# Fitting antibody loops to a nucleoside triphosphate pyrophosphatase

This site on a Pseudomonadota nucleoside triphosphate pyrophosphatase mixes hydrophobic side chains with glutamates, lysines and histidines across helices, strands and loops. A binder has to cover the greasy parts without stranding the polar groups beside them.

Target: MTHKIILASGSEGRKQQLTRAGIAFDIKKPDVDEEAIALEHQGASLRDVAEHLAVAKGLAVSEKHPNAVVIAGDQICALGTEVLHKPMTNQNAVMQLEHLQGKTHHLHTSAAICKGGEVLWQFATTTALHMRELSLDEIENYVAQDDVRHCCGSYKIEGQGMRLFQRIDGDQFAIEGLPILDVVNTLYEYKFIGL

Starting antibody Fv: VH: EVQLVESGGGLVQPGGSLRLSCATSGFFLWAYRMSWVRQAPGKGLVWIGEVKPLSGTTNYTPSLKDQFTISRDNAKNTLYLQMNSLRAEDTAVYYCTRRRFVKDVELLEDDEYWGQGTLVTVSS VL: DIQMTQSPSSLSASVGDRVTITCRASQDIDDELNWYQQKPGKAPKLLIYYADNLASGVPSRFSGSGSGTDFTFTISSLQPEDIATYYCQQFNSTPITFGQGTKLEIK

Computed backbone of the complex, before any changes:
Amino acid sequence: MTHKIILASGSEGRKQQLTRAGIAFDIKKPDVDEEAIALEHQGASLRDVAEHLAVAKGLAVSEKHPNAVVIAGDQICALGTEVLHKPMTNQNAVMQLEHLQGKTHHLHTSAAICKGGEVLWQFATTTALHMRELSLDEIENYVAQDDVRHCCGSYKIEGQGMRLFQRIDGDQFAIEGLPILDVVNTLYEYKFIGL
Amino acid sequence: EVQLVESGGGLVQPGGSLRLSCATSGFFLWAYRMSWVRQAPGKGLVWIGEVKPLSGTTNYTPSLKDQFTISRDNAKNTLYLQMNSLRAEDTAVYYCTRRRFVKDVELLEDDEYWGQGTLVTVSS
Amino acid sequence: DIQMTQSPSSLSASVGDRVTITCRASQDIDDELNWYQQKPGKAPKLLIYYADNLASGVPSRFSGSGSGTDFTFTISSLQPEDIATYYCQQFNSTPITFGQGTKLEIK
């Protein structure tokens, strides 16, 4: 049985993860108020907030496309309690990497799979990233090599960004935007994909 | 582990009000379809209503709509049933349930959960 | 509202008998019908979902069939532990409705 798959995200990293896994999909951006959802759950851990967001995005798209298998995700980049946002400019990316260099930050990565306006599966994982000490020159050289303007934390692990880190604890695939192994395993178990 | 635990039942006089609670754990309450079902002693099952995932839109059995209100407190993971203007025929065991209705999907686990029920007795 | 008419309302049978319970919907509900077993003092237990799918852990002597408006629940060989009340439930549209139940007793 062939199932229509929708990615409820415009994220380039998530698109590329599914493409590399050989999964055909359409894109539909969710219409949810992420700030409102995060505020409603401000007493929860950042991992839980990310999971709430992925589920809300998945449900919102699934309600409008009930026959499709909807994959949604969210990712919160945090230094301690400080939430880091996409830099949007190269100058901000440099500043963000200066803030992160020599420190350990965390990525809270979540996913949800929805169909028929219902949650089939949800998941969250936390990856610890131990960034090496970096000079301003090294940071500027890196930002010149990878376009990280739309990446929380200002790096692409799938590009040259692995050079920034001394150690990564947890799911390394999740760094790109989805816990893709867990997503693929779930798609397989539900028979939405095969071999 | 998914758990549903009803509470708040008891003896109430006709015309009174009572609020039942369903404490949930193991899932995000707002993300799932939740329902209340009742059963009078020796009688069949009656669906009271539901709250939809995400939107929180409620639907009720029409004859019960003006008497009962379903709400949820997502911060406390608790579903509520507010019951007003109670009458003797409202005497029943009240259950909360969580359930998915997804067609053409092989489910990885049984996805229907019922609480143990809480008894409401409406008597003078 | 979709009315579910369940038949018979009560049934007495011997161990080993084939037992059949029917459920009729007042309109087409496709295959969106469940069968529940309820033992005294317990919450209902799902046996059959989407008309003919056996729930996890349910013995193979239980089965369901039908679509549209007419549905059948069968116990191929009645066992003493099958004493219960059985309900059909449609979930095609709200309000969700149950049949009135079939009380099954052993002779």
């Amino acid at each position: 049985m062939t199932h229509k798959i929708i990615l409820a995200s415009g994220s380039e990293g998530r698109k590329q993860q599914l493409t590399r896994a050989g999964i055909a999909f359409d894109i539909k951006k969710p219409d949810v108020d992420e700030e409102a959802i995060a505020l409603e759950h401000q007493g929860a851990s950042l991992r839980d907030v990310a999971e709430h967001l992925a589920v809300a995005k998945g449900l919102a798209v699934s309600e409008k496309h009930p026959n499709a298998v909807v994959i949604a995700g969210d990712q919160i980049c945090a230094l301690g309690t400080e939430v880091l946002h996409k830099p949007m400019t190269n100058q901000n990316a440099v500043m963000q990497l200066e803030h992160l260099q020599g420190k350990t930050h965390h990525l809270h990565t979540s996913a949800a799979i929805c169909k028929g306006g219902e949650v089939l599966w949800q998941f969250a994982t936390t990856t610890a990233l131990h960034m090496r000490e970096l000079s301003l020159d090294e940071i500027e050289n890196y930002v010149a090599q990878d376009d990280v303007r739309h990446c929380c934390g200002s790096y692409k692990i799938e590009g040259q960004g692995m050079r920034l880190f001394q150690r990564i604890d947890g799911d390394q695939f999740a760094i790109e935007g989805l816990p893709i192994l867990d997503v693929v395993n779930t798609l397989y178990e539900y028979k939405f994909i095969g071999l | 582990e998914v758990q549903l635990v009803e509470s708040g039942g008891g003896l109430v006089q006709p015309g009174g009000s009572l609020r039942l609670s369903c404490a949930t754990s193991g899932f995000f309450l707002w993300a799932y379809r939740m329902s209340w079902v009742r059963q009078a002693p020796g009688k069949g099952l009656v669906w009271i209503g539901e709250v939809k995932p995400l939107s929180g839109t409620t639907n009720y059995t029409p004859s019960l709509k003006d008497q009962f209100t379903i709400s949820r407190d997502n911060a406390k993971n608790t579903l509520y049933l507010q019951m007003n203007s109670l009458r003797a025929e409202d005497t029943a065991v009240y259950y909360c349930t969580r359930r998915r209705f997804v067609k053409d999907v092989e489910l990885l686990e049984d996805d229907e959960y019922w609480g143990q029920g809480t008894l409401v007795t409406v008597s003078s | 509202d979709i009315q579910m008419t369940q038949s018979p309302s009560s049934l007495s049978a011997s161990v080993g008998d084939r037992v059949t319970i029917t459920c009729r919907a007042s309109q087409d509900i496709d295959d969106e019908l469940n069968w529940y077993q309820q033992k005294p003092g317990k919450a209902p237990k799902l046996l059959i979902y989407y008309a003919d799918n056996l729930a996890s852990g349910v013995p193979s002597r239980f089965s369901g069939s039908g679509s549209g408006t007419d549905f059948t629940f069968t116990i191929s060989s009645l066992q003493p532990e099958d004493i219960a009340t059985y309900y059909c439930q449609q979930f095609n549209s709200t309000p969700i409705t149950f049949g009135q139940g079939t009380k099954l007793e052993i002779k």

Structures and binding outcomes here are all computed predictions, with no experiment behind them. H: and L: mark the antibody's heavy and light chains, each numbered sequentially; unprefixed residues are the target's. Each candidate is built on the reference, the best design so far, and compared with it.

## H:Phe28→Ile + H:Ala31→Tyr + H:Phe101→Tyr

What follows from moving a ring within CDR-H1 and adding a hydroxyl in CDR-H3?

Result: The calculation strongly disfavors this candidate and finds no reliable pose. H:Phe28 lies against Glu51, His52 and Gln122 in the reference, and a branched chain may cover them poorly, though its effect is not isolated.

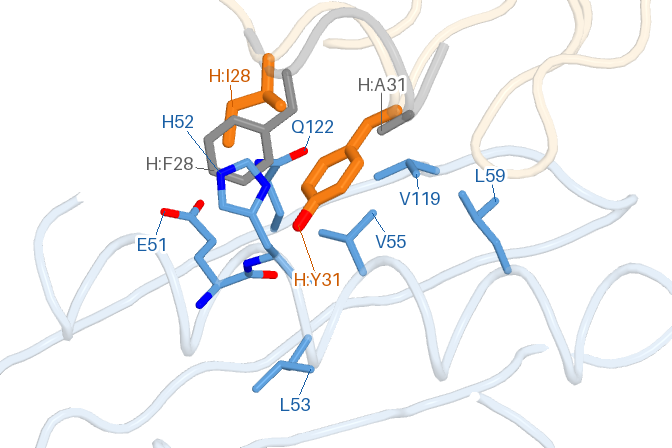
H:Ala31→Tyr and H:Phe28→Ile overlaid on the reference pose near Glu51, His52 and Val55, with old side chains gray, new ones orange and target residues blue. Each close-up shows one of several predicted models, with close polar atoms joined by dashes; some don't hold up in repeat predictions, and the text doesn't count them.

## H:Phe28→Leu + H:Leu54→Met + H:Leu108→Pro

Can nonpolar shapes be exchanged across the heavy-chain loops?

Result: Binding is far less likely, by the model, and the pose is uncertain. Besides removing the H:Phe28 ring, the replacements alter leucines that rest on Ala56, Leu59 and Ala60 (H:Leu54) and on Glu189 and Tyr190 (H:Leu108).

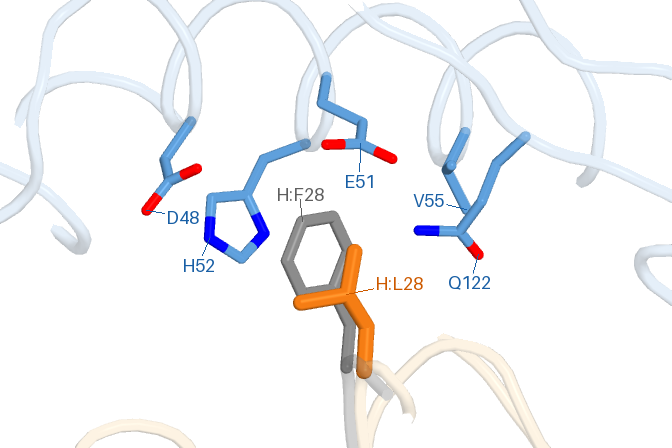
H:Phe28→Leu overlaid on the reference pose near Glu51, His52 and Gln122.

## H:Ala31→Tyr + H:Phe101→Tyr + H:Leu107→Arg

How do tyrosines in CDR-H1 and CDR-H3 fare alongside a new positive charge?

Result: The candidate is favored and becomes the reference. Where alanine only grazed the target, H:Tyr31 hydrogen-bonds to Glu51 and His52 and covers Val55 and Gln122, although H:Phe28 and H:Trp30 give up some contacts. H:Tyr101 makes a backbone hydrogen bond with Glu118, and H:Arg107 has no lasting partner. The credit cannot be divided.

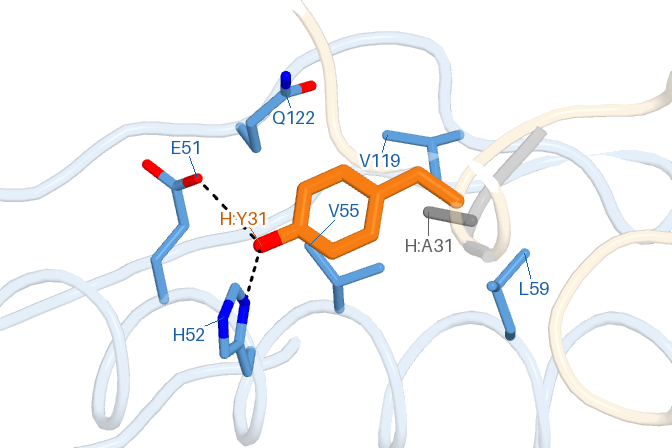
H:Ala31→Tyr beside Glu51, His52, Val55 and Gln122.

## H:Asp104→Asn

What happens when a CDR-H3 carboxylate becomes an amide?

Result: This lone replacement is strongly disfavored. Either residue only brushes His3 and Lys115, yet distant H:Trp30 loses its packing on His52, Val55 and Ala56. The negative charge may help position the loop near Lys115.

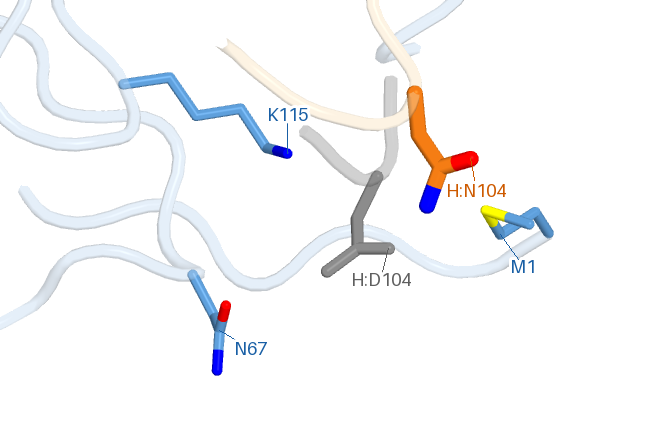
H:Asp104→Asn with Met1, Asn67 and Lys115.

## H:Leu54→Val + H:Arg100→Asn + H:Val102→Leu

How does resizing side chains in CDR-H2 and CDR-H3 play out?

Result: The model makes binding much less likely. H:Val54 keeps Leu59 but misses Ala56 and Ala60. H:Asn100 retains the hydrogen bond to the Val119 backbone, losing the one to Leu120 and the packing on Glu118. H:Leu102 keeps valine's partners, so the shortened side chains are the likelier causes.

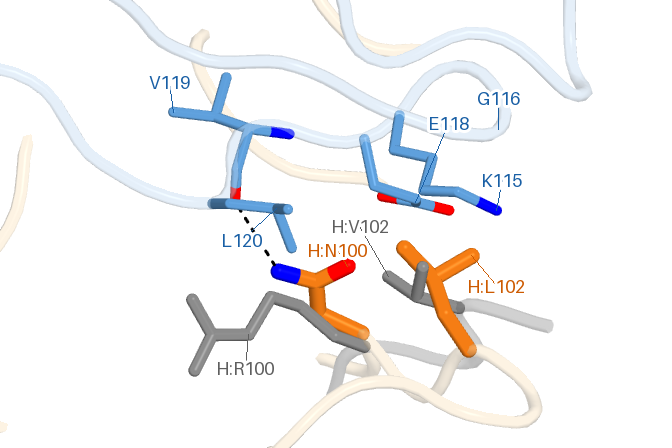
H:Val102→Leu and H:Arg100→Asn beside Lys115, Glu118, Val119 and Leu120.

## H:Tyr31→Ala + H:Tyr101→Phe + H:Glu106→Val

What if both tyrosines revert and CDR-H3 sheds an acid?

Result: The calculation rates it about level, and the reference stays. H:Ala31 gives up tyrosine's hydrogen bonds, but H:Phe28 regains Glu51 and H:Trp30 bonds to His52 again. H:Val106 adds Tyr190 to its Lys191 contact. These gains may offset the loss. H:Phe101 keeps the backbone bond with Glu118, which evidently needs no hydroxyl.

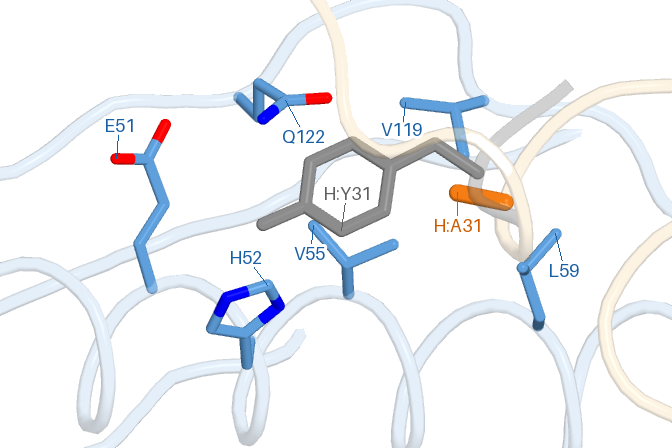
H:Tyr31→Ala beside Glu51, His52 and Val55.

## H:Phe28→Gln + H:Tyr31→Val + H:Leu108→Phe

What comes of taking rings from CDR-H1 and adding one to CDR-H3?

Result: Binding becomes far less likely in the model. The pose shifts, and none of the new side chains settles against the target. Losing the aromatic cover on His52 may contribute.

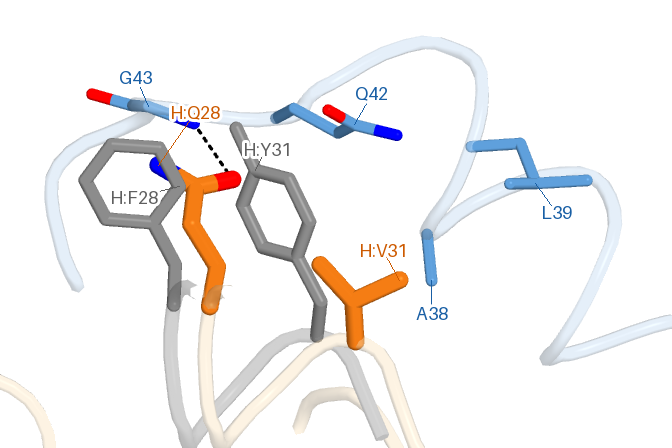
H:Tyr31→Val and H:Phe28→Gln near Ala38, Leu39 and Gln42, with the reference overlaid on the candidate's pose.

## H:Ser55→Tyr + H:Lys103→Asn + H:Glu106→Trp

How are added rings in CDR-H2 and CDR-H3 received, together with an amide?

Result: They are heavily disfavored, with no dependable pose. In the reference, H:Ser55 grazes Glu63, the H:Lys103 backbone bonds to Lys115, and H:Glu106 leans on Lys191. The extra bulk may be hard to accommodate.

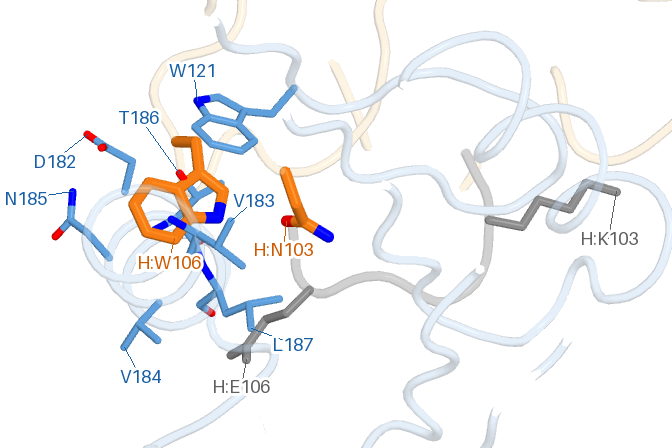
H:Glu106→Trp and H:Lys103→Asn overlaid on the reference pose, with Trp121, Asp182 and Thr186 among the residues drawn.

## H:Tyr31→Asp + H:Arg33→Val + H:Leu108→Val

Does a more acidic CDR-H1, with a smaller CDR-H3 residue, suit the site?

Result: The calculation goes strongly against it and cannot place the antibody reliably. Valine cannot form H:Arg33's salt bridge with Glu118, and H:Asp31 would put negative charge near Glu51. Either could be costly.

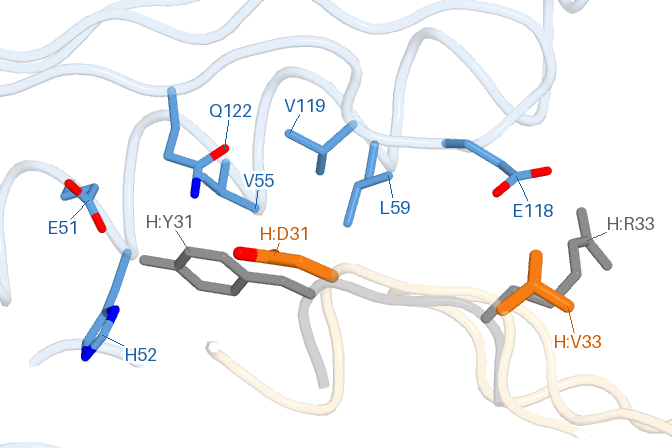
H:Tyr31→Asp and H:Arg33→Val overlaid on the reference pose near Glu51, His52 and Glu118.

## H:Tyr32→His + H:Glu106→Pro + H:Asp110→Asn

What follows when CDR-H3 loses acids and CDR-H1 gains a histidine?

Result: This candidate is more likely to bind, by the model, and becomes the reference. None of the new residues holds a steady contact, and H:Tyr32's hydrogen bond to Gln122 and H:Glu106's packing on Lys191 disappear. Proline may stiffen the loop, and less negative charge may suit nearby glutamates. In this new reference, H:Arg107 forms a salt bridge with Glu189.

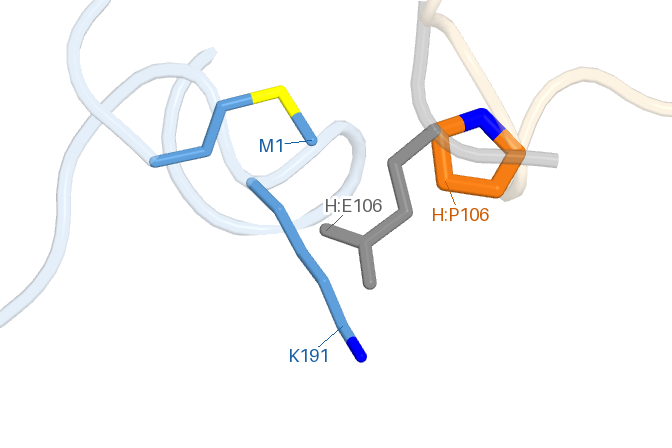
H:Glu106→Pro with Met1 and Lys191.

## H:Tyr31→Ala + H:Arg99→Tyr + H:Arg107→Leu

How does the design respond to fewer CDR-H3 arginines and a smaller CDR-H1 residue?

Result: It is disfavored. H:Leu107 loses the Glu189 salt bridge, while H:Tyr99, like arginine, only skims Glu118. Neighbors again gain contacts as H:Ala31 retreats from His52. Since that alanine was tolerated earlier, the lost positive charges are plausible causes.

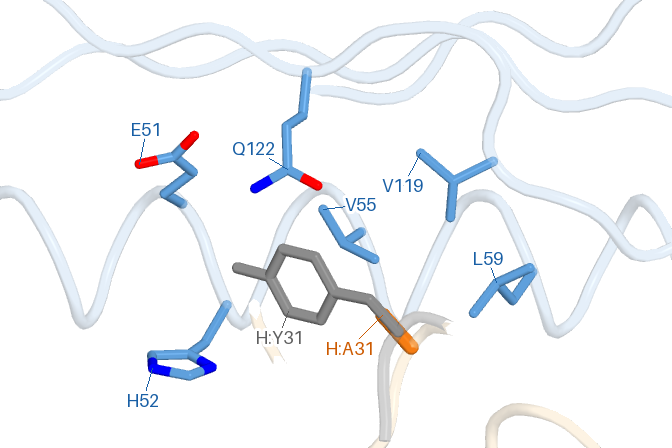
H:Tyr31→Ala near Glu51, His52 and Gln122.

## H:Tyr31→Ile + H:Pro53→Asn + H:Arg100→Val

What do branched side chains in CDR-H1 and CDR-H3 and a CDR-H2 amide bring?

Result: Modelled binding is much less likely. H:Ile31 touches Val55 and Val119 but cannot hydrogen-bond through its side chain. H:Asn53 trades Leu59 packing for hydrogen bonds to Gly117 and Glu118. H:Val100 loses arginine's bonds to the Val119 and Leu120 backbone, which the new bonds apparently cannot make up for.

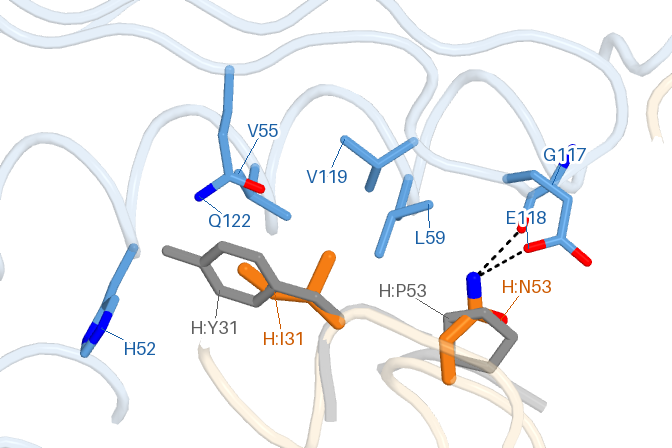
H:Tyr31→Ile and H:Pro53→Asn near Val55, Leu59, Gly117 and Glu118.

## H:Tyr31→Ile + H:Ser55→Tyr + H:Arg99→Tyr

What if tyrosine leaves CDR-H1 and appears in the other heavy-chain loops?

Result: The calculation disfavors the exchange. H:Tyr55 gains packing on Glu63, but H:Ile31 drops the hydrogen bonds to Glu51 and His52, and H:Tyr99 makes no stable contact. Lost polar pairing may outweigh the new packing.

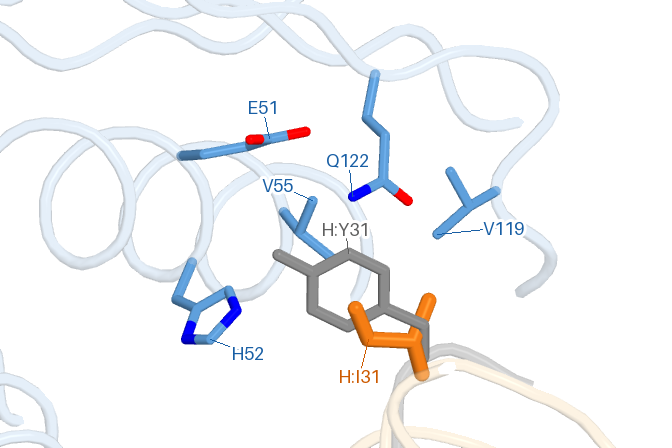
H:Tyr31→Ile beside Glu51, His52, Val55 and Val119.

## L:Glu32→Tyr

What does an aromatic ring do in place of a CDR-L1 acid?

Result: The replacement is favored, giving a new reference. Neither residue holds onto the target, so the effect is presumably indirect, through charge or loop support. Hydrogen bonds appear between H:Ser55 and Glu63, the H:Tyr101 backbone and Glu118, and H:Asp104 and His3. H:Tyr31 loses its bond to Glu51, and H:Leu108 loses packing.

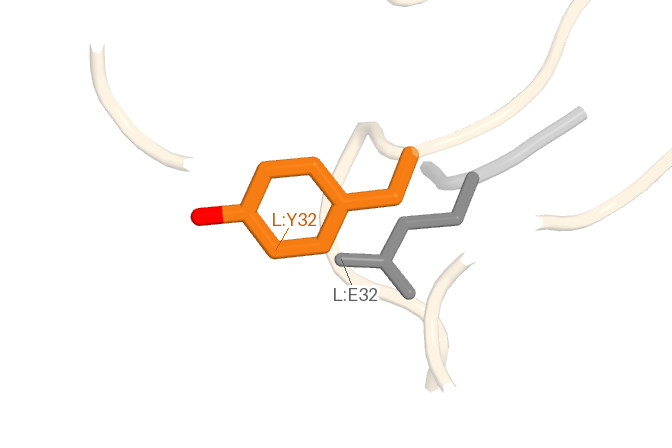
L:Glu32→Tyr, with no target residue near enough to draw.

## H:Trp30→Phe + H:Tyr31→Thr + H:Arg100→Gln

Can smaller side chains serve in CDR-H1 and CDR-H3?

Result: By the model, this candidate is far less likely to bind. H:Trp30 hydrogen-bonds to His41 and spans His52, Val55 and Ala56, whereas phenylalanine keeps only Ala56. H:Thr31 reaches only Val55, and H:Gln100 holds the Val119 backbone but releases Glu118. Reduced coverage probably hurts.

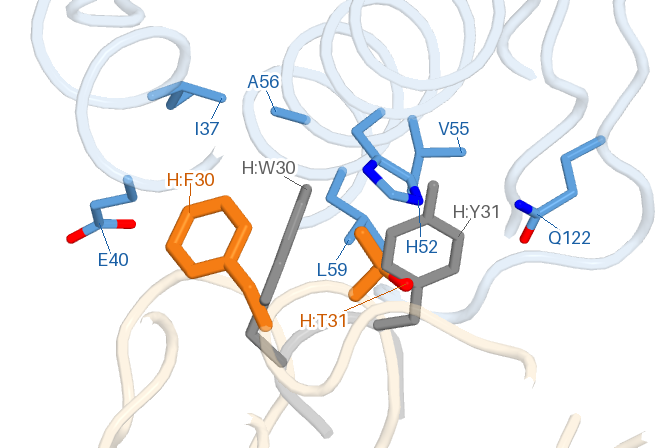
H:Trp30→Phe and H:Tyr31→Thr near His52, Val55 and Ala56.

## H:Tyr31→Phe + H:Pro53→Thr + H:Val102→Leu

How do modest changes in each heavy-chain loop add up?

Result: Together they are strongly disfavored, leaving no trustworthy pose. Phenylalanine lacks the hydroxyl available to His52, threonine replaces the proline resting on Leu59, and leucine adds bulk against Lys115, Glu118 and Leu120. No single cause is established.

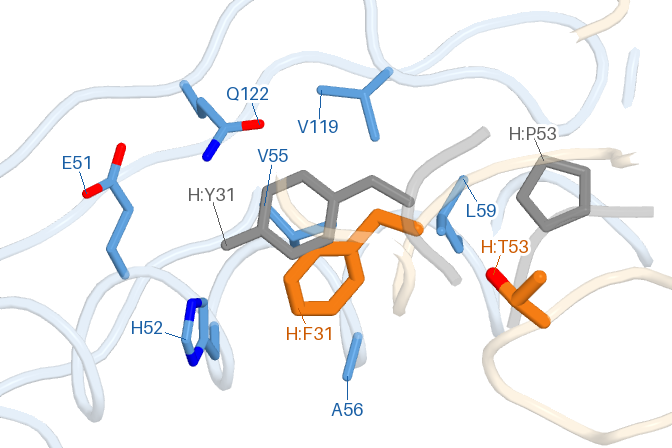
H:Tyr31→Phe and H:Pro53→Thr overlaid on the reference pose near His52, Val55 and Leu59.

## H:Pro106→Trp

What happens with a large ring at this CDR-H3 position?

Result: This replacement alone makes modelled binding far less likely, and no convincing pose emerges. Proline nestles against His3 and Lys191 in the reference. Glutamate and valine were tolerated here, while both tryptophan candidates fare badly, suggesting a limit on size.

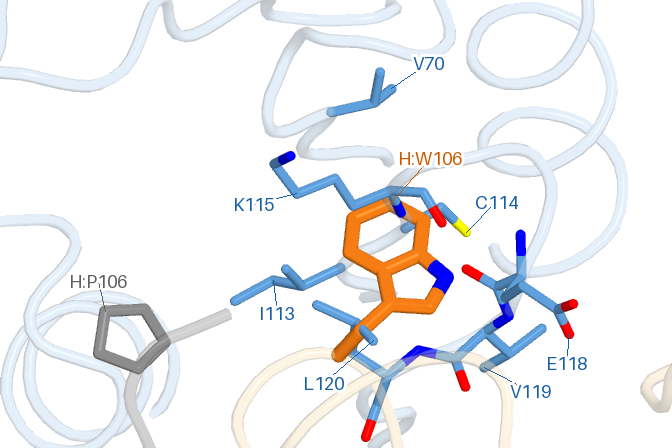
H:Pro106→Trp overlaid on the reference pose, with Lys115, Glu118 and Leu120 among the residues drawn.

## What the predictions favor

The best design carries H:Ala31→Tyr + H:Tyr32→His + H:Phe101→Tyr + H:Glu106→Pro + H:Leu107→Arg + H:Asp110→Asn + L:Glu32→Tyr. The calculation strongly favors it over the start and models its interface with confidence.

Final design: VH: EVQLVESGGGLVQPGGSLRLSCATSGFFLWYHRMSWVRQAPGKGLVWIGEVKPLSGTTNYTPSLKDQFTISRDNAKNTLYLQMNSLRAEDTAVYYCTRRRYVKDVPRLENDEYWGQGTLVTVSS VL: DIQMTQSPSSLSASVGDRVTITCRASQDIDDYLNWYQQKPGKAPKLLIYYADNLASGVPSRFSGSGSGTDFTFTISSLQPEDIATYYCQQFNSTPITFGQGTKLEIK

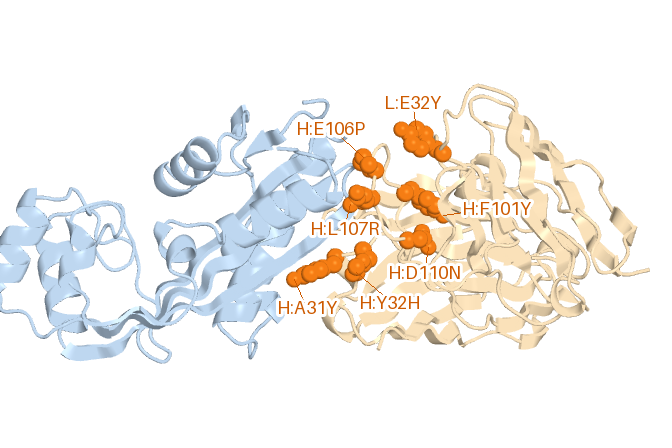
The final complex, with the target pale blue, the binder pale orange and side chains that differ from the start as orange spheres.

Against the helical patch from His52 to Ala60, the predictions favor aromatic cover from H:Phe28 and H:Trp30 and nonpolar packing from H:Pro53 and H:Leu54. H:Tyr31 adds packing and a hydrogen bond, although alanine can be accommodated.

Along the strand, they favor long, positive side chains: H:Arg33 pairs with Glu118, and H:Arg100 reaches the Val119 backbone. H:Val102 and H:Val105 supply compact packing around Leu120, while H:Arg107 meets Glu189. Much of this evidence comes from combined replacements.

Single replacements give the firmest advice: keep the acid at H:Asp104, prefer tyrosine to glutamate at L:32, and avoid tryptophan at H:106. The combined ones also caution against shrinking H:Trp30, H:Leu54 or H:Arg100, or removing the H:Phe28 ring.